# Reading a minibinder's interface with an HslV family protein

The target is an HslV family protein.

Target sequence: MTTIAYDGQSLACDSQVTAGNVKGKMNKFRRLPGGGVMIVAGEIDLLDNAVQDFLDGEPPAVLRDQDGQERAQFVRLDRSGCFYSSDGEWNKMYPGDALGSGAPYALTCLHIGMSAKQAVKTACELDLYSSGPVKTFTQRRK

Starting minibinder: GNYKFIIPAIKKDEDGDEDYIYFYVDDDDDEEEVKKELEEEYKDYDIDDLRFVVRYALEELGEEEDVGNYTKEELIEIAKELAFKV

The predicted pose of the binder on its target:
């Protein structure tokens, strides 16, 4: 369960992990060697493999649960832009996009002009499965 | 052109939220000019934010060091040098 939001300048995510009836805090992102960041929505244990696949030039893995849903979705921000994984492909993530259980709250916030950080902070106040600290990633040239 | 990412400038607020700002440079950019830009960014940080930046960079390198005894000026210089090592 997760909130990830992109506003065109910054990518932001929450820190809550949930296993059954237990919740905790973990970093849901990894720094990419050579620059950038990758964030996971879903099974956090799959993140390190996704980073390695990306570094190896492999497409994102498609692993599905018994209901046919992808067990994880990845978002990366690098110098070429922001992208999310779906069906074994990287797809462009546009300003105003959000993912995860808190996406409806974050989408509304982005729609009225709030930043990705504020959108995720708001989702953390409303979504039972999203909570801070909020992690925000911004790439700046020069 | 080709760009290289440098270690992020990192700021932590009272809520524990973290802002990672990734600076990237062109292949043509001069390292010393980039260090000047980082110095200008860092000089408005308080000392606790600078300690966090330096600790983050050291952890990325797999190193541990107590940064509590450095002055603000020392932390800025360390951060500038570490930015090109990760």
């Amino acid at each position: 369960m997760t909130t990830i939001a992109y506003d065109g300048q910054s990518l932001a995510c929450d820190s809550q992990v949930t296993a059954g009836n237990v919740k905790g805090k973990m970093n849901k992102f990894r720094r990419l060697p050579g620059g950038g960041v990758m964030i996971v929505a879903g099974e956090i244990d799959l993140l390190d493999n996704a980073v390695q696949d990306f570094l190896d030039g492999e497409p994102p893995a498609v692993l599905r649960d018994q209901d046919g849903q992808e067990r994880a979705q990845f978002v990366r921000l690098d110098r070429s832009g922001c992208f999310y994984s779906s069906d074994g492909e990287w797809n462009k993530m546009y300003p105003g996009d959000a993912l995860g259980s808190g996406a409806p709250y974050a989408l509304t916030c982005l729609h009225i002009g709030m930043s990705a950080k504020q959108a995720v902070k708001t989702a953390c106040e409303l979504d039972l499965y999203s909570s801070g600290p909020v992690k925000t990633f911004t790439q700046r040239r020069k | 052109g080709n760009y290289k990412f440098i270690i992020p400038a990192i700021k932590k607020d009272e809520d524990g939220d973290e802002d990672y700002i990734y600076f990237y440079v062109d292949d043509d950019d001069d390292e010393e000019e980039v260090k000047k830009e980082l110095e200008e960014e860092y000089k408005d940080y308080d000392i606790d934010d600078l300690r966090f930046v330096v600790r983050y960079a050291l952890e990325e390198l797999g190193e541990e060091e107590d940064v509590g005894n450095y002055t603000k000026e020392e932390l800025i210089e360390i951060a500038k040098e570490l930015a090109f090592k990760v």

All structures here are computed, and every effect on binding is a prediction that no experiment has tested.

## The binder's strands

Problem: Step 1 replaces three aromatic residues on the binder's first and third strands. What does p.Tyr3Val/p.Phe5Val/p.Tyr24Arg do?

Solution: It scores below the start, which remains the working design. The rings lay against target Gly34, Gly35, Arg79 and Gln139 to Arg141. Valines may cover too little, and arginine may repel its basic neighbours, but the variant cannot be placed reliably.

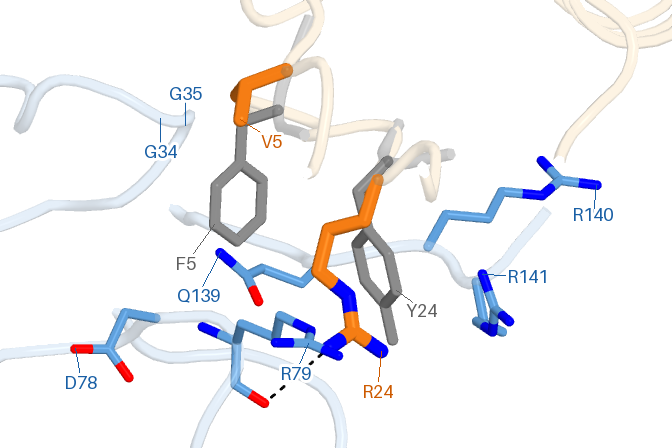
Binder p.Tyr24Arg/p.Phe5Val, with old side chains gray and new ones orange, beside target Gly35, Arg79, Gln139 and Arg141 in blue. Only one of the repeated predictions is pictured each time, with dashes for its possible hydrogen bonds; a bond that most other predictions lack is treated as absent in the text.

Problem: Step 2 alters the third strand and two helices. How does p.Glu18Asp/p.Glu37Ala/p.Tyr56Glu fare?

Solution: This scores below the working design, with no dependable binding geometry. Of the three original residues, only Glu18 had substantial contacts, including a salt bridge to target Lys135. The shorter aspartate may reach it poorly.

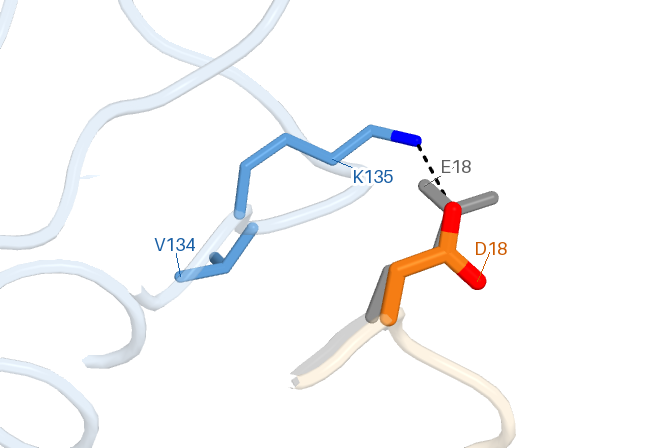
Binder p.Glu18Asp beside target Val134 and Lys135.

Problem: What follows from p.Asp13His/p.Glu18Ala/p.Val86Tyr, on two strands and the binder's tail, in step 3?

Solution: It scores below the working design. The acids that paired with target Lys117 and Lys135 are gone, as is the valine against target Arg31. Lost charge pairing is a plausible cause, though the new arrangement is uncertain.

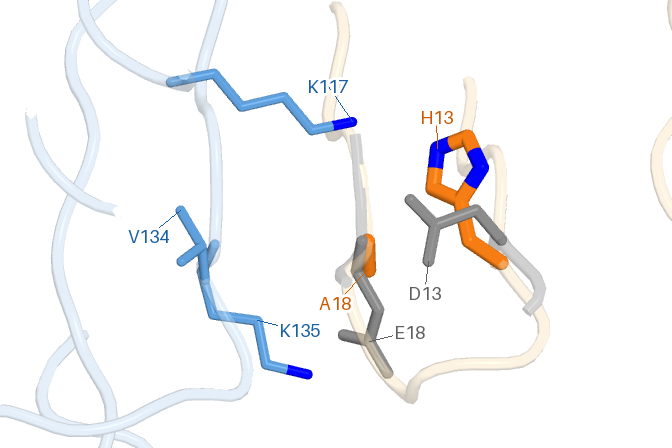
Binder p.Glu18Ala/p.Asp13His with target Lys117, Val134 and Lys135.

Problem: Step 4 puts two rings on the third strand. Where does p.Gly16Phe/p.Glu18Phe stand?

Solution: It scores far below the working design and has no reliable placement. Binder Gly16 only grazed target Pro133, so a ring might crowd that spot or restrict the backbone, while Phe18 cannot form a salt bridge.

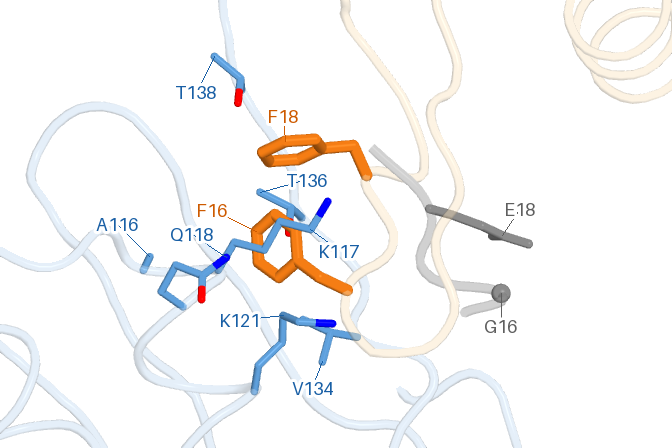
Binder p.Glu18Phe/p.Gly16Phe, laid onto the earlier design's pose, near target Lys117, Lys121 and Val134.

Problem: Step 5 exchanges hydrophobic residues in two strands and a loop. What comes of p.Phe5Met/p.Ile7Leu/p.Phe23Leu?

Solution: It scores above the start and becomes the working design. Binder Met5 keeps most of phenylalanine's neighbours, adds target Asp78 and forms a backbone hydrogen bond with target Gly34. Binder Leu7 newly reaches target Arg31, and Leu23 touches target Lys142 as well as Arg140.

Elsewhere, binder Tyr22 gains a hydrogen bond to the backbone of target Gly36, while binder Tyr3 stops packing against target Arg79. Flexible aliphatic chains may fit this surface better, but no single substitution can take the credit.

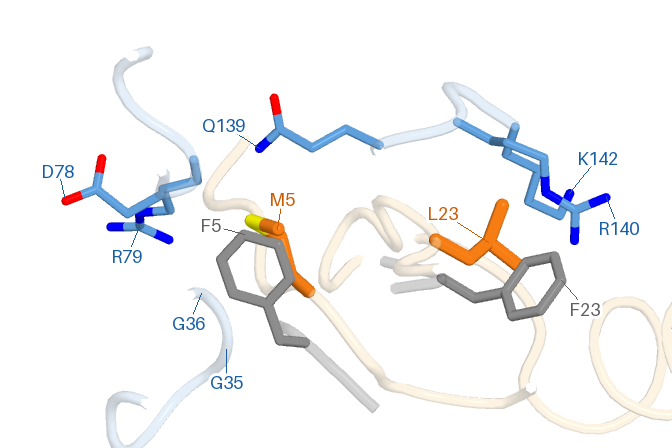
Binder p.Phe5Met/p.Phe23Leu with target Gly35, Asp78, Arg79, Arg140 and Lys142.

## Along the paired strands

Problem: Step 6 introduces a charge midway along the third strand. What is the effect of p.Ile21Glu?

Solution: The variant scores below the working design. Glutamate keeps isoleucine's contact with target Arg140 and adds a salt bridge, but binder Met5 loses target Asp78, Arg79 and Gln139. That loss may outweigh the new charge pair.

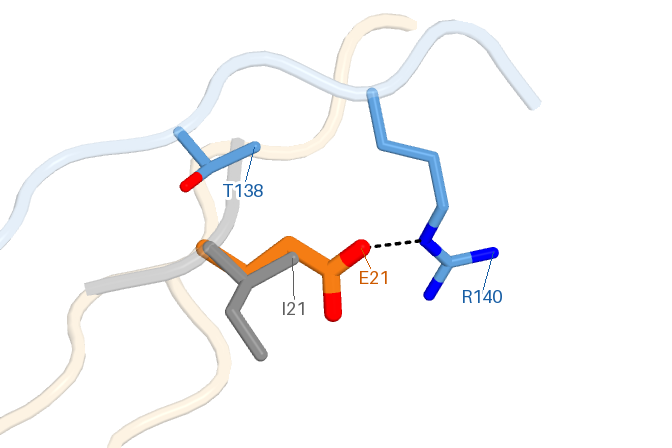
Binder p.Ile21Glu beside target Thr138 and Arg140.

Problem: How does step 7, p.Glu18Leu/p.Val34Ile in the third strand and first helix, compare?

Solution: It scores far below the working design. Leucine preserves backbone pairing with target Val134 and Thr136 and still touches target Lys135, but without the salt bridge. Binder Ile34 loses valine's contact with target Lys142, so both changes may contribute.

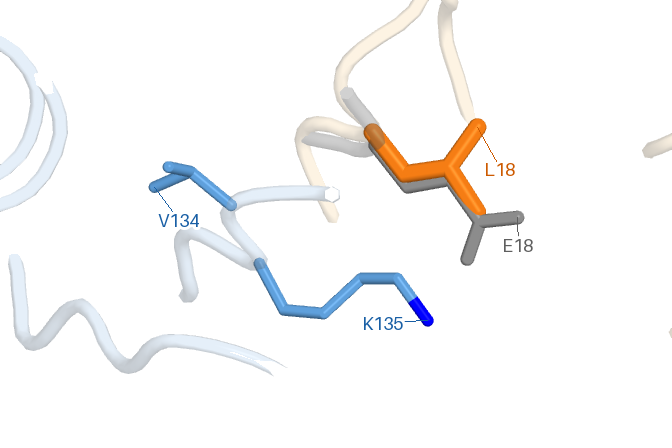
Binder p.Glu18Leu with target Val134 and Lys135.

Problem: Step 8 shortens a third-strand side chain by one carbon. What does p.Ile21Val do?

Solution: It scores far below the working design. Valine touches target Arg140 just as isoleucine did, so the local contacts do not explain the drop. As in step 6, binder Met5 loses much of its packing, suggesting a wider shift.

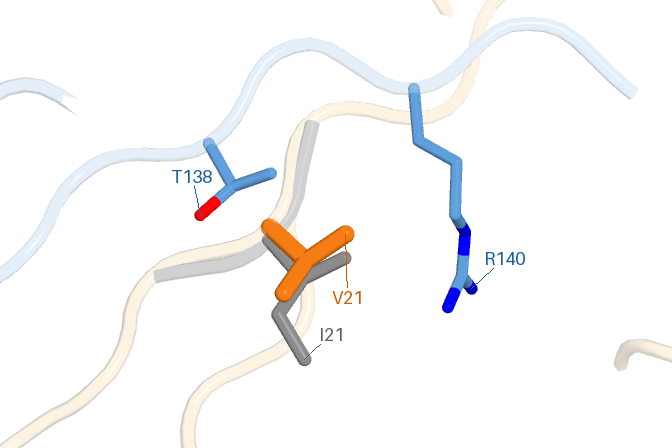
Binder p.Ile21Val near target Thr138 and Arg140.

Problem: What happens on the same strand with p.Asp19Trp in step 9?

Solution: The result scores far below the working design, and its position on the target is unresolved. The salt bridge to target Lys117 is removed, and the large indole may be hard to accommodate beside the paired strands.

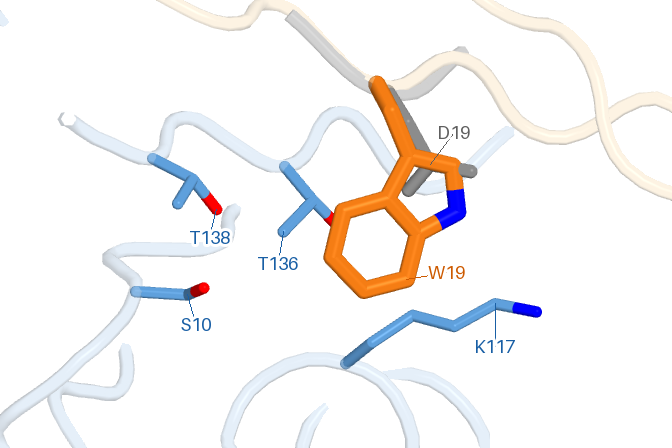
Binder p.Asp19Trp with target Ser10, Lys117, Thr136 and Thr138.

## The flanking strands, loops and helices

Problem: Step 10 changes the first strand and first helix. How does p.Tyr3His/p.Met5Val/p.Glu41Gln fare?

Solution: It scores far below the working design. Binder His3 hydrogen-bonds to target Arg79, as tyrosine's backbone did, but Val5 reaches only target Gly34 and Gly35. Neutral Gln41 gives up the binder's salt bridge to target Arg140. Lost reach and lost charge could both matter.

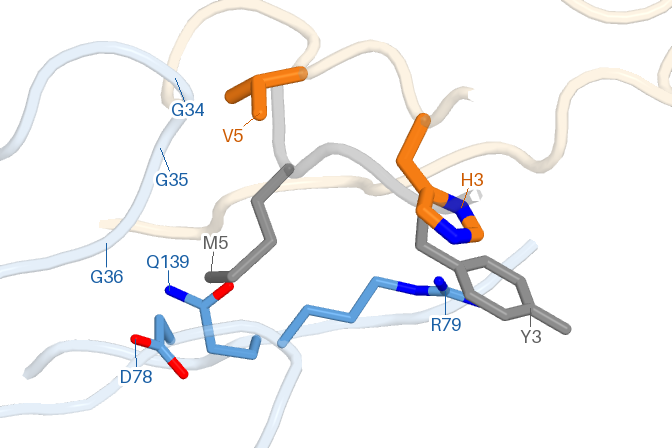
Binder p.Met5Val/p.Tyr3His with target Gly34, Gly35, Asp78 and Arg79.

Problem: In step 11, what do the loop and strand substitutions p.Leu7Met/p.Asp15Glu/p.Glu18Gln bring?

Solution: Together they score far below the working design. The original residues met target Arg31, Lys121 and Lys135, respectively. Glutamine keeps glutamate's length without its charge, a possible cause, although no trustworthy complex emerges to show it.

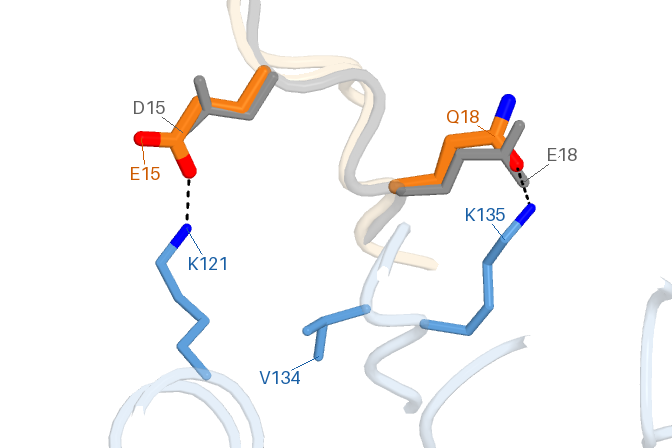
Binder p.Glu18Gln/p.Asp15Glu beside target Lys121, Val134 and Lys135.

Problem: Step 12 also involves loops and the third strand. Where does p.Leu7Ile/p.Glu18Asn/p.Asp29Asn land?

Solution: It scores far below the working design, without a dependable placement. Acids beside target Lys135 and Lys142 become neutral, which may reduce electrostatic attraction, and the side chain that met target Arg31 changes shape.

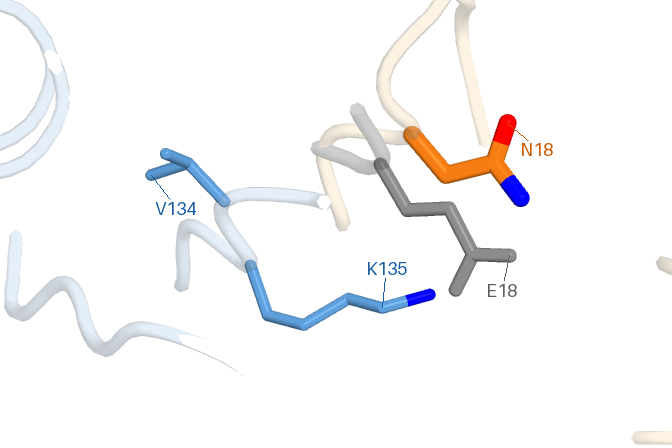
Binder p.Glu18Asn near target Val134 and Lys135.

Problem: What about step 13, p.Glu18Asp/p.Ile21Leu/p.Tyr56Leu, in the third strand and second helix?

Solution: It scores far below the working design despite unchanged charge. The old side chains met target Lys135, Arg140 and, faintly, Arg31. Length and branching may matter here, but the new geometry is too uncertain to assign a cause.

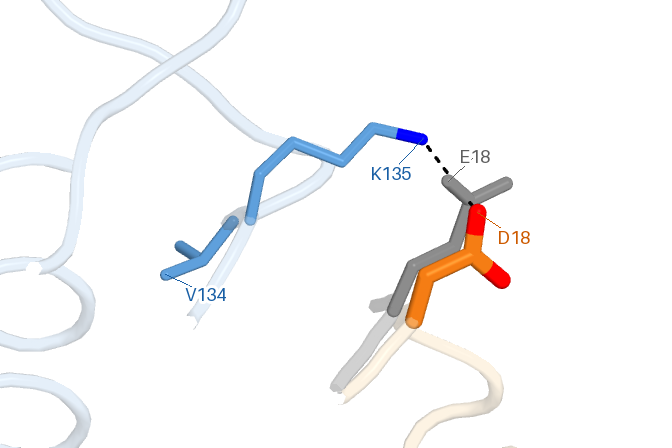
Binder p.Glu18Asp with target Val134 and Lys135.

Problem: Step 14 makes p.Val34Ile alone in the first helix. What does the extra carbon do?

Solution: The design scores below the working one. The contact with target Lys142 disappears, and binder Leu7 and Tyr22 lose target Arg31 and Gly36, respectively. The larger drop in step 7 suggests that p.Glu18Leu carried its own cost.

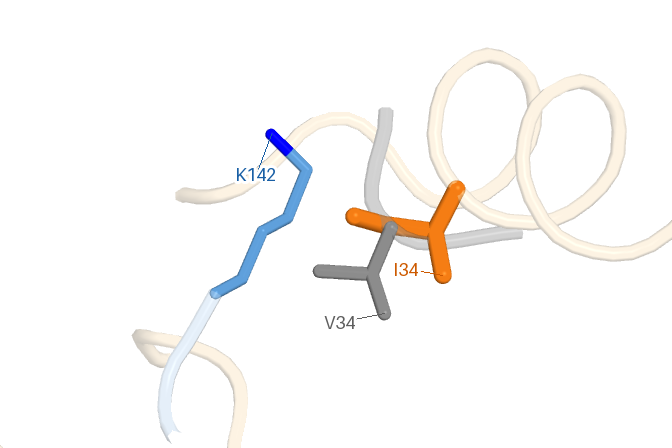
Binder p.Val34Ile beside target Lys142.

Problem: Step 15 spans the first strand, first helix and tail. How does p.Met5Tyr/p.Glu41Val/p.Val86Ile compare?

Solution: It scores below the working design. Tyrosine retains only target Gly35 and Arg79 among methionine's partners, binder Val41 cannot bridge to target Arg140, and the tail loses its backbone hydrogen bond to target Arg31. Any of these might contribute.

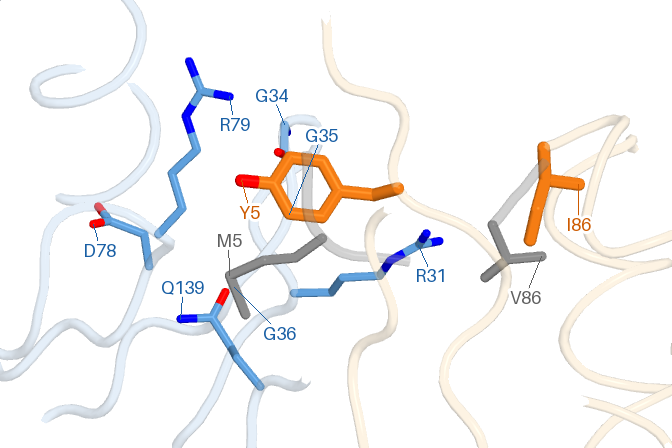
Binder p.Met5Tyr/p.Val86Ile with target Arg31, Gly35 and Arg79.

## The third strand and second helix

Problem: Step 16 places a small, neutral residue on the third strand. What follows from p.Asp19Thr?

Solution: It scores above the working design and is carried forward. Threonine trades the salt bridge to target Lys117 for packing against target Thr136, and binder Tyr20 gains target Arg31. Since tryptophan fared poorly here, the benefit plausibly comes from a compact, beta-branched residue that suits a strand.

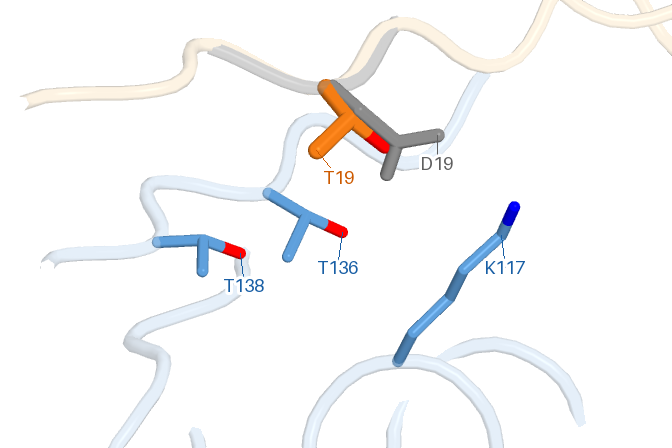
Binder p.Asp19Thr with target Lys117, Thr136 and Thr138.

Problem: What does step 17, p.Tyr22Ile/p.Glu60Lys in the third strand and second helix, produce?

Solution: It scores far below the working design. Isoleucine keeps the backbone pairing and the packing against target Gly36 and Phe137, but has no hydroxyl to bond with that glycine. Binder Lys60 loses glutamate's salt bridge to target Arg31 and may be repelled. The two effects cannot be separated.

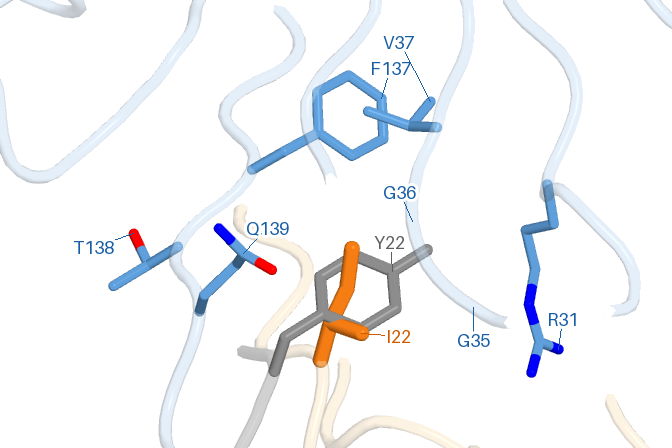
Binder p.Tyr22Ile near target Arg31, Gly36 and Phe137.

Problem: Step 18 alters the same strand and helix. How does p.Ile21Glu/p.Val53Phe fare?

Solution: The pair scores above the working design and replaces it. Binder Glu21 only brushes target Thr138, much as isoleucine did, and position 53 has no lasting target contact before or after. Binder Tyr3 gains a backbone hydrogen bond to target Arg79, but the contacts explain little. Glutamate alone scored below the working design in step 6, so binder Phe53 or the presence of Thr19 may make the difference.

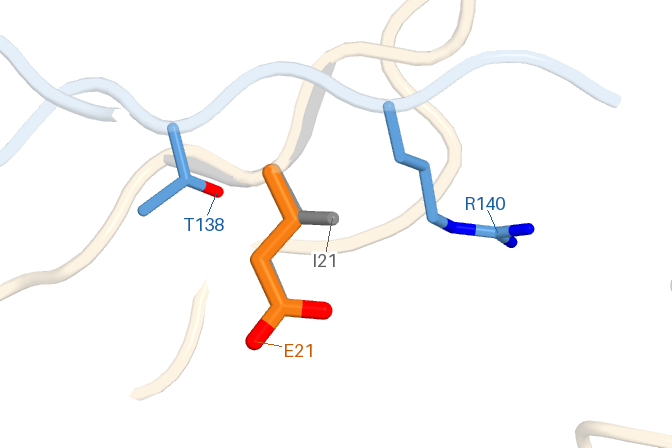
Binder p.Ile21Glu with target Thr138 and Arg140.

## The whole interface

The best design carries p.Phe5Met/p.Ile7Leu/p.Asp19Thr/p.Ile21Glu/p.Phe23Leu/p.Val53Phe. It scores far above the start, and its interface is predicted with confidence.

Final sequence: GNYKMILPAIKKDEDGDETYEYLYVDDDDDEEEVKKELEEEYKDYDIDDLRFFVRYALEELGEEEDVGNYTKEELIEIAKELAFKV

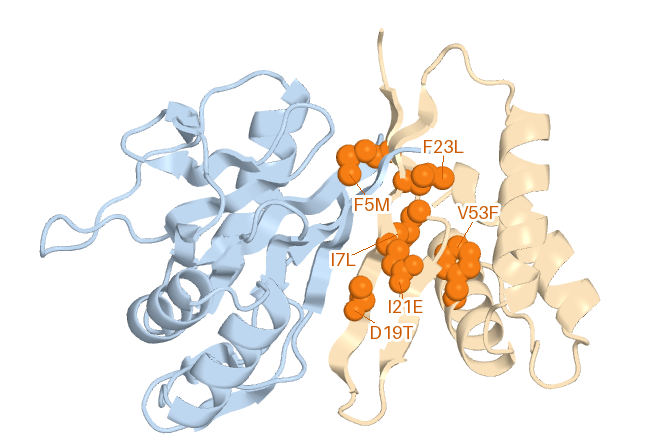
The final complex, with the target pale blue, the binder pale orange and side chains that differ from the start as orange spheres.

The predictions favor a binder strand whose Glu18, Tyr20, Tyr22 and Tyr24 pair backbone to backbone with the target between Val134 and Lys142, the tyrosines adding packing and hydrogen bonds. Around it they favor compact Thr19, Val34 over isoleucine, and the aliphatic set of Met5, Leu7 and Leu23.

They also favor acids facing this basic surface. Binder Asp13 meets target Lys117, Asp15 and Asp17 meet target Lys121, and Glu18 meets target Lys135. Binder Asp29 and Glu37 meet target Lys142, Glu41 meets target Arg140, and Glu60 meets target Arg31.

On the binder, the predictions argue against tryptophan at 19, valine at 21, and replacing Glu18, Tyr22, Glu41 or Glu60, although those four were changed only alongside other residues. Positions 19 and 21 add a caution: a salt bridge appears worth having only when the surrounding packing suits it.